# Nanobody substitutions at the ribonuclease VapC interface

Target, bacterial ribonuclease VapC: MSWLLDTNVLSEPHQRTPNRKVMDWLDAQPEAEMFVCAITLGELQSGAARLPEGPKRRRLLNWLNNDLRQRFAGRILPVDERVSLAWGNLLAANWRQPLPTVDSLIAATALAHGLTLATRNTQDMARTGASLFNPWEE

Starting nanobody, numbered sequentially along the chain: EVQLVESGGGLVQTGDSLRLSCAASGSDLSRSSMAWFRQAPGKQRELVARVYGDGSTNYADFAKVRFTISRDTAKQTVYLQMSSLRPEDTAVYYCAVEKSLLTYWGQGTQVTVSS

Backbone model:
Amino acid sequence: MSWLLDTNVLSEPHQRTPNRKVMDWLDAQPEAEMFVCAITLGELQSGAARLPEGPKRRRLLNWLNNDLRQRFAGRILPVDERVSLAWGNLLAANWRQPLPTVDSLIAATALAHGLTLATRNTQDMARTGASLFNPWEE
Amino acid sequence: EVQLVESGGGLVQTGDSLRLSCAASGSDLSRSSMAWFRQAPGKQRELVARVYGDGSTNYADFAKVRFTISRDTAKQTVYLQMSSLRPEDTAVYYCAVEKSLLTYWGQGTQVTVSS
């Protein structure tokens, strides 16, 4: 099974006390089957860059730019034409109750590539039709 | 808890070959990626090669022709075969295990290539 990891899953190993179920799930999955949306890199960059200048900010930016991006080379999925068209279909299906833009782009990426979206926030994604998995709850 | 032991470094001459080994213990790493990085004096640590749990590989541009990464899954050991070594390959070579989106590092082994 192939996974699209969102921001909260990618951040979990860096928490003071990472959730054990999430870490056990990460251990059980082949990392080669894990993908990251390019927008999720933007979310990680924003979160780290908003921290005060200091050791934590430097560690997270270094991790993002010198570990994660290199590790996921070839598995960072852009918002390309195919994803954009899938996104347009989501917008049309939800025109009366618009989806949040970033969440809908991530869901469209999962749909276009046939991936299961691993996220803590499955409720936010419920209307998208993407396959969802919450490693905190299972 | 992941423990890494590198070996095989040393002083060699330009054009020589050298094989680095790294044995990992303390966890089941059959699904994890293993990698070699290097750090020359005054430079940042850089990827040399990575082998994924499925056996596929990824190489830095400088390593594609001259270096080969491989693993023995039963022994949880990763190897770096280096050939046609050059003085610019002089560095500390670090073994890494990539597990649960974290990286665990060995202590490093020195490779020095003389003219």

All structures and outcomes described here were predicted by computation, and none was measured.

## CDR3 and the target's hydrophobic patch

Trial 1 made the substitutions R50H, E98I, S100L and L101D in the starting nanobody, the first baseline. Interaction with the target was predicted to be strongly disfavoured. In the baseline's CDR3, L101 lay against a hydrophobic patch formed by target L5, L10, P13, L26 and F72, and binder S100 hydrogen-bonded to target D27. The variant could not be placed reliably. Burying a charged aspartate in that patch was a plausible cause, although the other substitutions could have contributed.

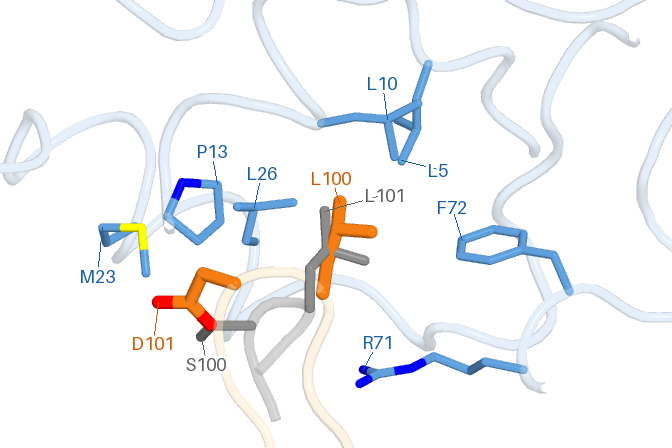
L101D and S100L laid onto the baseline pose near target L5, L10, P13, L26 and F72, with old side chains in gray, new ones in orange and target residues in blue. These views use one predicted model apiece and draw its polar contacts as dashes; only those that persist from model to model count as bonds in the text.

Trial 2 combined D28G, S33Q and T103N. The predicted consequence was preserved binding. In CDR1, position 28 made no lasting contact before or after, while the new Q33 grazed target E31. Binder T103 had hydrogen-bonded to target D67 and R71, and asparagine kept only the bond to R71. Binder R31 also stopped resting on target A28. These small shifts may have cancelled out, and the baseline was retained.

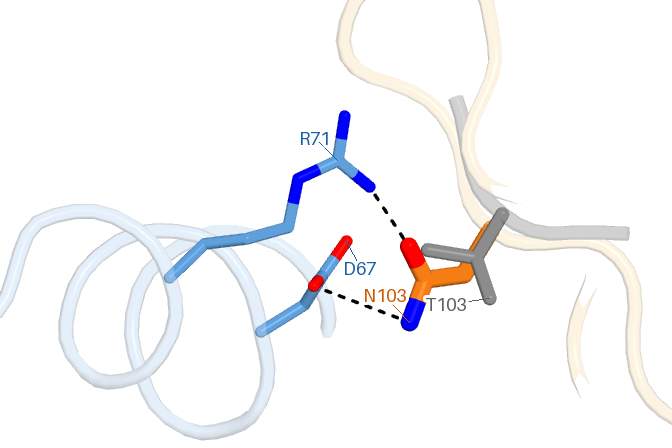
T103N beside target D67 and R71.

Trial 3 introduced R31L, R50F, D54G and L101K. With these, the nanobody ranked far below the baseline as a predicted binder. R31 in CDR1 had hydrogen-bonded to the backbone of target A28, whereas R50 and D54 in CDR2 had only brushed the target. No dependable pose emerged. Lysine at binder position 101 probably suited the hydrophobic patch no better than aspartate, since either charge is costly to remove from water.

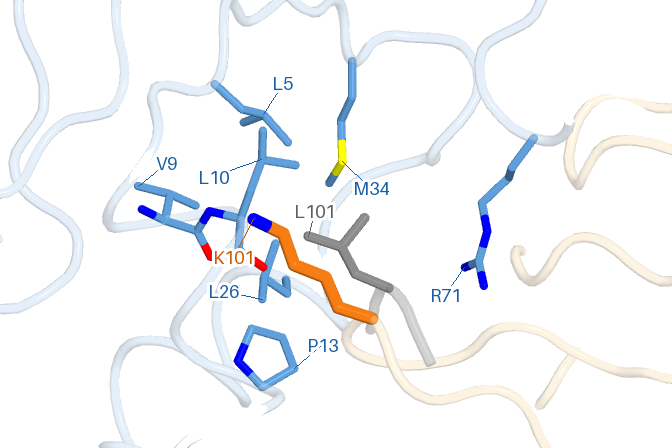
L101K laid onto the baseline pose among target L5, V9, L10, P13, L26 and M34.

Trial 4 brought together R31Y, R50L, S100K and L101Y. The variant was expected to bind much more weakly than the baseline, and its position on the target was unresolved. Tyrosine is uncharged, but it is bulkier than leucine and ends in a polar hydroxyl, so it may not have fitted the space that binder L101 occupied. The accompanying substitutions left that reading uncertain.

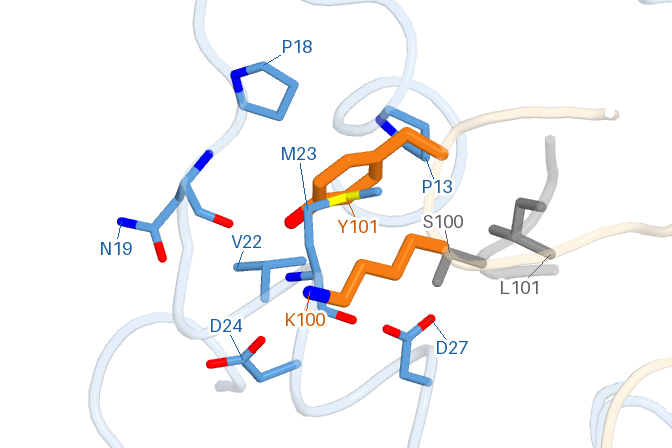
L101Y and S100K laid onto the baseline pose near target P13, V22, M23, D24 and D27.

## CDR3 and the acidic helix residues

Trial 5 paired S33Q with S100R. Under this variant, the modelled interaction was favoured. Binder S100 had offered only a hydrogen bond to target D27. Arginine formed salt bridges with target D24 and D27 and lay along M23 and D27, a natural arrangement for a long, positive side chain facing acids one helical turn apart. Binder Q33 packed against and hydrogen-bonded to target E31, where serine had made no regular contact.

Elsewhere, the backbone of binder L101 gained a hydrogen bond to target W63, while binder R31, L47 and K99 lost their packing on target A28, Q70 and D27, respectively. Either substitution could have driven the gain, and both entered the new baseline.

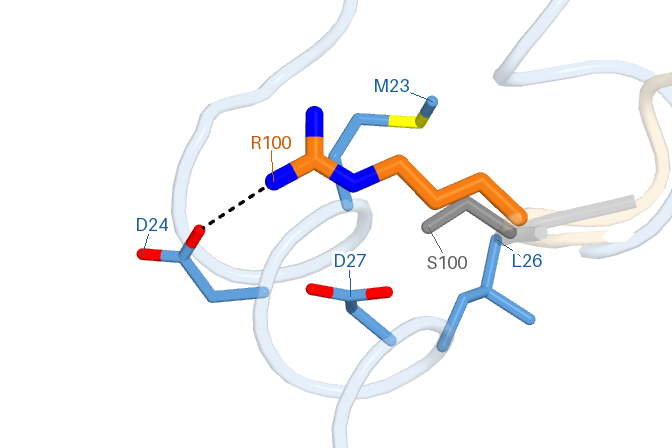
S100R beside target M23, D24, L26 and D27.

Trial 6 applied E98D, R100L and L101N. The computed consequence was greatly weakened binding, with no trustworthy pose. Leucine could not reproduce the salt bridges of binder R100, and asparagine offered a polar amide to the patch that binder L101 had filled. The shorter aspartate may also have lost the packing of binder E98 against target R71.

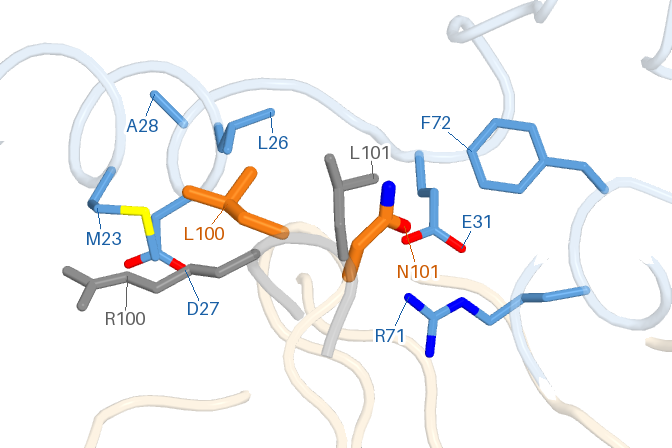
L101N and R100L laid onto the baseline pose near target M23, L26, D27, E31 and F72.

Trial 7 made Q33S, E98H, R100H and T103D. The prediction put this nanobody far below the baseline and gave it no settled placement. Histidine is shorter than arginine and mostly neutral, making it a poor substitute opposite target D24 and D27. Binder D103 would also have brought negative charge toward target D67, the former partner of threonine. Keeping binder L101 was evidently not enough.

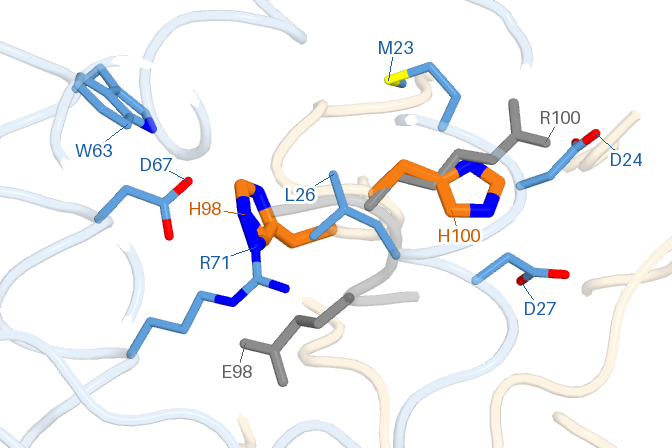
R100H and E98H with target M23, D24, D27, W63, D67 and R71.

Trial 8 tested R50E, K99R, R100A and L101V. Much weaker binding than the baseline's was predicted, and the new contacts could not be established. Arginine conserved the charge with which binder K99 had paired with target D27, but alanine removed the neighbouring charge at position 100. Valine, although hydrophobic, may have been too short to reach across the patch as binder L101 had.

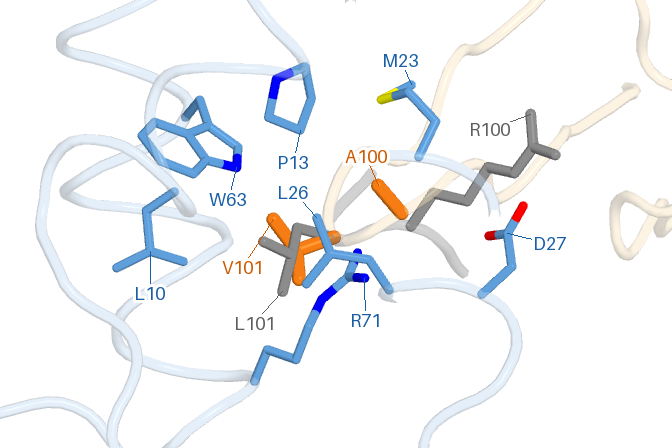
L101V and R100A with target L10, P13, M23, L26 and D27.

Trial 9 combined Q33S, Y52E, G53S and R100S. Interaction with the target was computed to be disfavoured. Binder S33 lost the contact with target E31, and binder S100 fell back to a hydrogen bond with target D27. CDR2 positions 52 and 53 had no persistent contacts in either design. Binder R31 regained its hold on target A28, and binder K99 its packing on target D27, but these apparently did not make up for undoing trial 5.

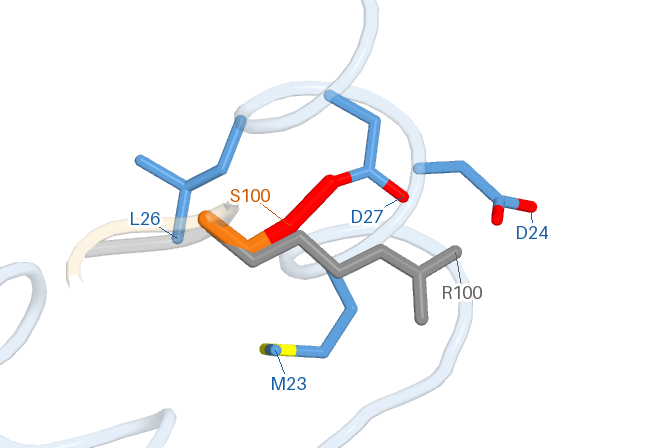
R100S beside target M23, D24, L26 and D27.

Trial 10 introduced R50Y, Y52L, R100N and L102D. The expected consequence was sharply weakened binding, and no clear binding mode was found. Binder L102 had rested on target P13 while its backbone hydrogen-bonded to target R71. Aspartate would be a poor partner for the nonpolar proline ring, and together with R100N it made CDR3 more negative opposite an acidic surface. Either effect could have mattered.

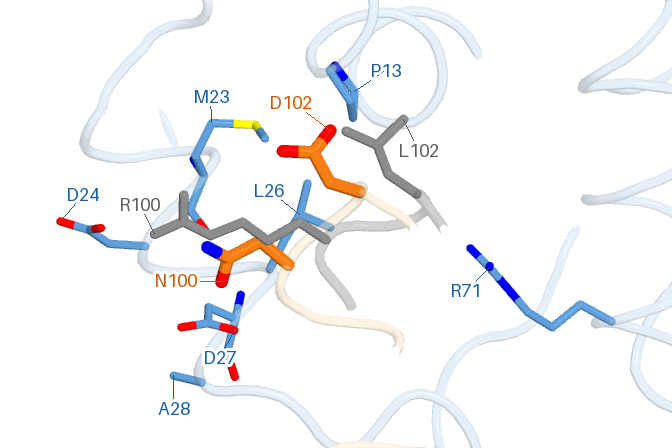
R100N and L102D laid onto the baseline pose near target P13, M23, D24, D27 and R71.

## CDR1 and target A28 to E31

Trial 11 added D28G and R31F to the baseline from trial 5. With this pair, the nanobody ranked above the baseline in predicted binding. Binder R31 had no stable contact in that baseline, whereas phenylalanine lay against target A28, Q29 and P30, where a helix gives way to a loop. A flat ring is well suited to covering exposed alanine and proline. Binder G28 came just within reach of target D27, and removing an acid there may also have helped, although the variant containing D28G in trial 2 had shown no gain. Both substitutions were carried forward.

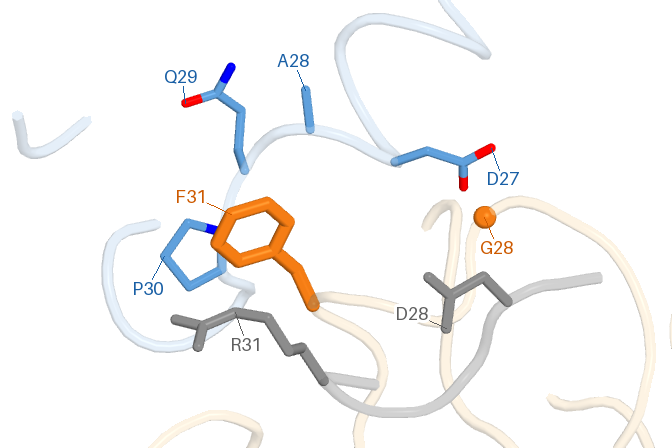
R31F and D28G with target D27, A28, Q29 and P30, the old binder laid onto the new pose.

Trial 12 paired Q33W with E98D. The variant was predicted to bind far more weakly than the baseline and had no reliable pose. Tryptophan may have been too large for the site where binder Q33 hydrogen-bonded to target E31. Aspartate kept the negative charge that binder E98 had held near target D67, while offering less side chain to lay against target R71. The two effects could not be separated.

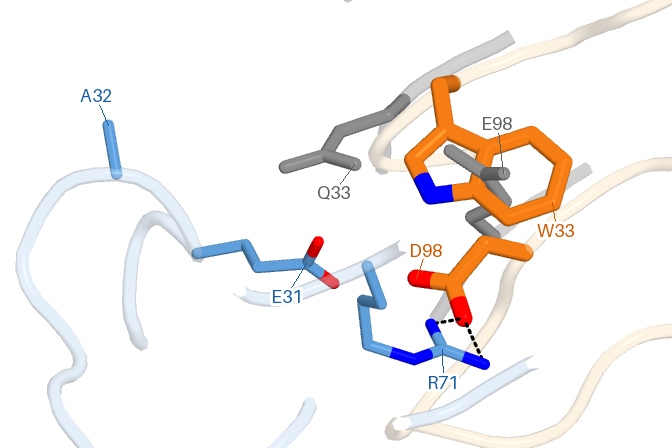
Q33W and E98D with target E31, A32 and R71.

## The D67 and R71 flank and the surrounding CDR contacts

Trial 13 made T57K, N58E and T103N. The modelled interaction was heavily disfavoured. CDR2 positions 57 and 58 made no consistent contact before or after. Binder N103 kept threonine's hydrogen bond to target R71 but only packed against target D67. The backbone bond from binder L101 to target R71 disappeared, and binder E98 no longer sat close to target D67. These modest changes did not explain so large a drop.

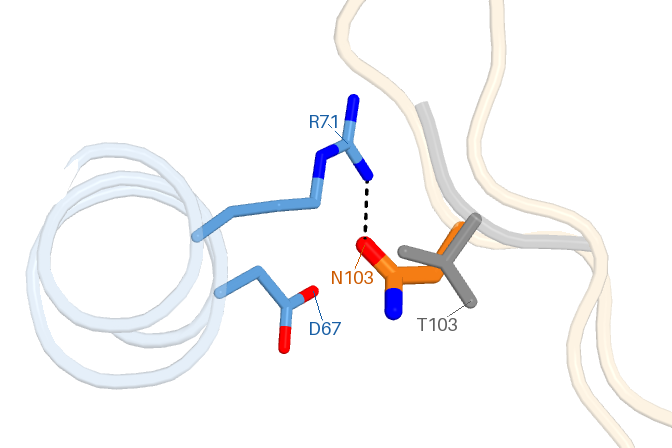
T103N with target D67 and R71.

Trial 14 applied F31R and R100S. The predicted consequence was severely weakened binding. Binder R31 contacted target A28 and bonded to its backbone but left Q29 and P30 uncovered, and binder S100 replaced the salt bridges with a hydrogen bond to target D27. Binder L101 picked up packing on target E31 and lost its backbone bond to target R71. Because binder G28 and Q33 remained, the result suggested that F31, R100 or both mattered in their own right.

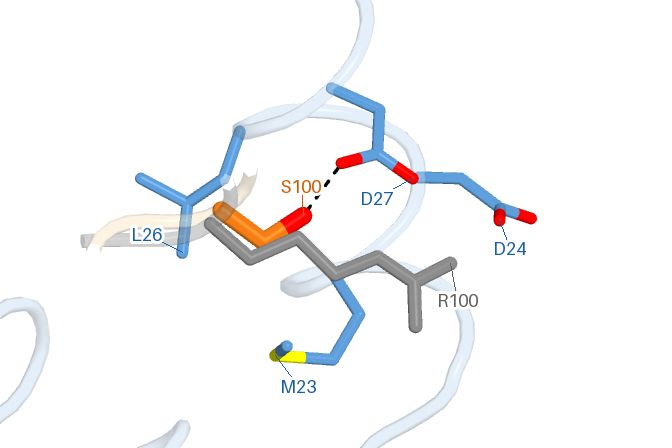
R100S with target M23, D24, L26 and D27.

Trial 15 tested F31N, R50E, L101D and L102I. This nanobody fell far below the baseline as a computed binder, and its placement was uncertain. It gave up the ring that covered target A28 to P30, again presented aspartate to the hydrophobic patch, and altered the branching of the side chain on target P13. The aspartate was the likeliest problem on chemical grounds, though it was not isolated.

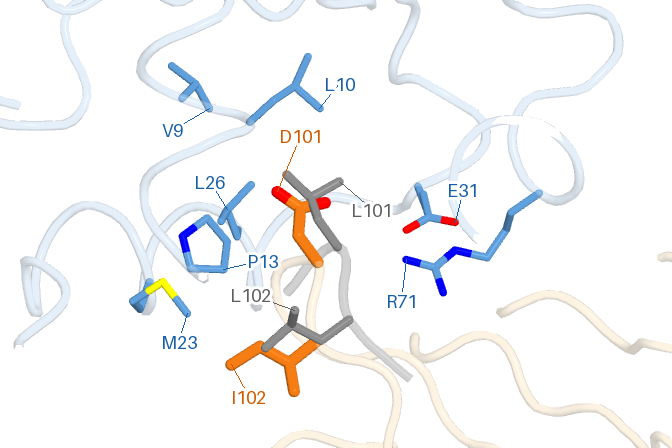
L101D and L102I laid onto the baseline pose near target V9, L10, P13, L26 and R71.

Trial 16 combined S30K, Y52R, D54N and T103N. The variant was expected to bind more strongly than the baseline from trial 11. Binder position 30 remained without a regular partner. In CDR2, at positions previously unengaged, N54 skimmed target A32 and R52 approached the like charge of target R75. Binder N103 kept the hydrogen bond to target D67 but not to R71, and binder L101 lost its backbone bond to target R71.

The contacts did not account for the improvement. One possibility was that the added positive charge and the removed acid suited the generally acidic site at longer range. All four substitutions joined the baseline.

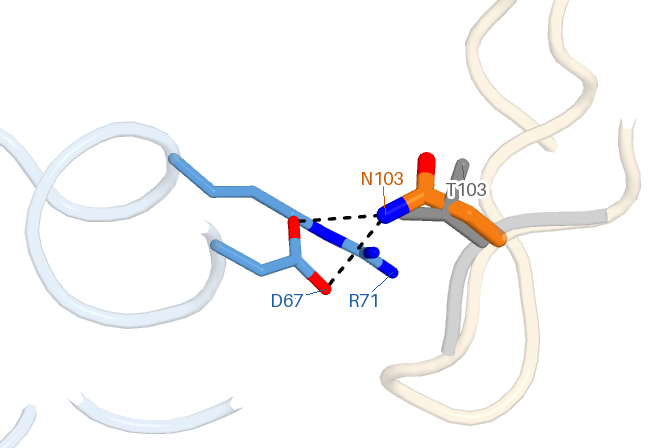
T103N near target D67 and R71.

Trial 17 introduced F31I, N54I, E98D and N103S. Interaction was predicted to be strongly disfavoured, with no well-defined pose. Isoleucine lacked the broad face that binder F31 had set against target A28 to P30, and serine may have been too short to keep the bond from binder N103 to target D67. E98D once more accompanied a large loss, but again alongside other changes.

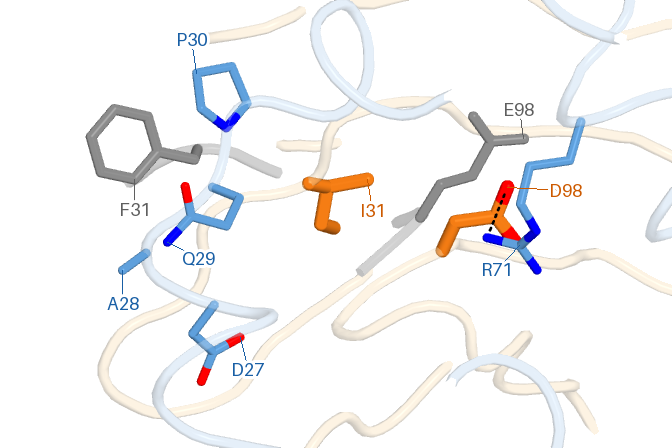
E98D and F31I with target A28, Q29, P30 and R71.

Trial 18 made F31W, N58E and E98Q. The computed consequence was strengthened binding. Binder W31 kept phenylalanine's packing on target A28, Q29 and P30 and added a hydrogen bond to the A28 backbone, which an indole NH can donate. Binder Q98 still lay against target R71 but no longer held a negative charge near target D67. Binder E58 made a new, glancing contact with target Q70, and binder R52 settled against target A32. The added bond and the relieved repulsion were both plausible contributors, and all three substitutions were kept.

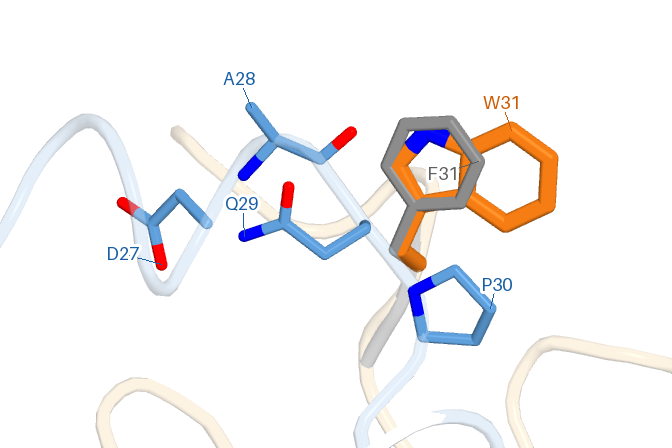
F31W beside target D27, A28, Q29 and P30.

## The interface as a whole

The trial 18 variant was the best design overall, with a confidently modelled interface and predicted binding far better than that of the starting nanobody. It carried D28G, S30K, R31W, S33Q, Y52R, D54N, N58E, E98Q, S100R and T103N.

Final nanobody: EVQLVESGGGLVQTGDSLRLSCAASGSGLKWSQMAWFRQAPGKQRELVARVRGNGSTEYADFAKVRFTISRDTAKQTVYLQMSSLRPEDTAVYYCAVQKRLLNYWGQGTQVTVSS

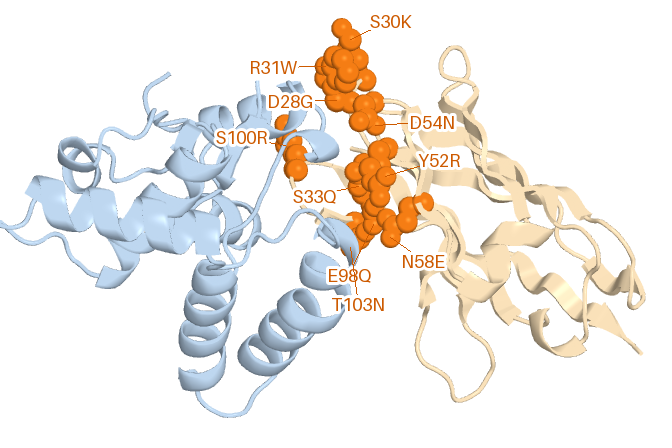
The final complex, with the target in pale blue, the binder in pale orange and the side chains that differ from the start as orange spheres.

The predictions favoured a CDR3 with a hydrophobic tip next to positive charge. That meant leucine at binder position 101 for the patch of target L5, L10, P13, L26 and F72, and leucine at 102 for target P13. Beside them, binder R100 bridged target D24 and D27, and binder K99 paired with D27. On the other flank, the best design used neutral amides, with binder Q98 against target R71 and binder N103 bonded to target D67. Threonine also served at 103, and asparagine appeared in better, equal and much worse variants, so no preference between them was established.

In CDR1, the predictions favoured phenylalanine or tryptophan at position 31 over target A28 to P30, and glutamine at 33 for target E31. Binder L47 and R50 completed the interface around target Q70 and R71, and binder R52 touched target A32, though their individual worth was untested.

The predictions argued against charged, polar, shorter or bulkier replacements for binder L101, against giving up R100, and against aspartate at binder positions 98, 102 or 103 or tryptophan at 33. Each of these was tried only in combination, so the recurring patterns at positions 100 and 101 carried the most weight.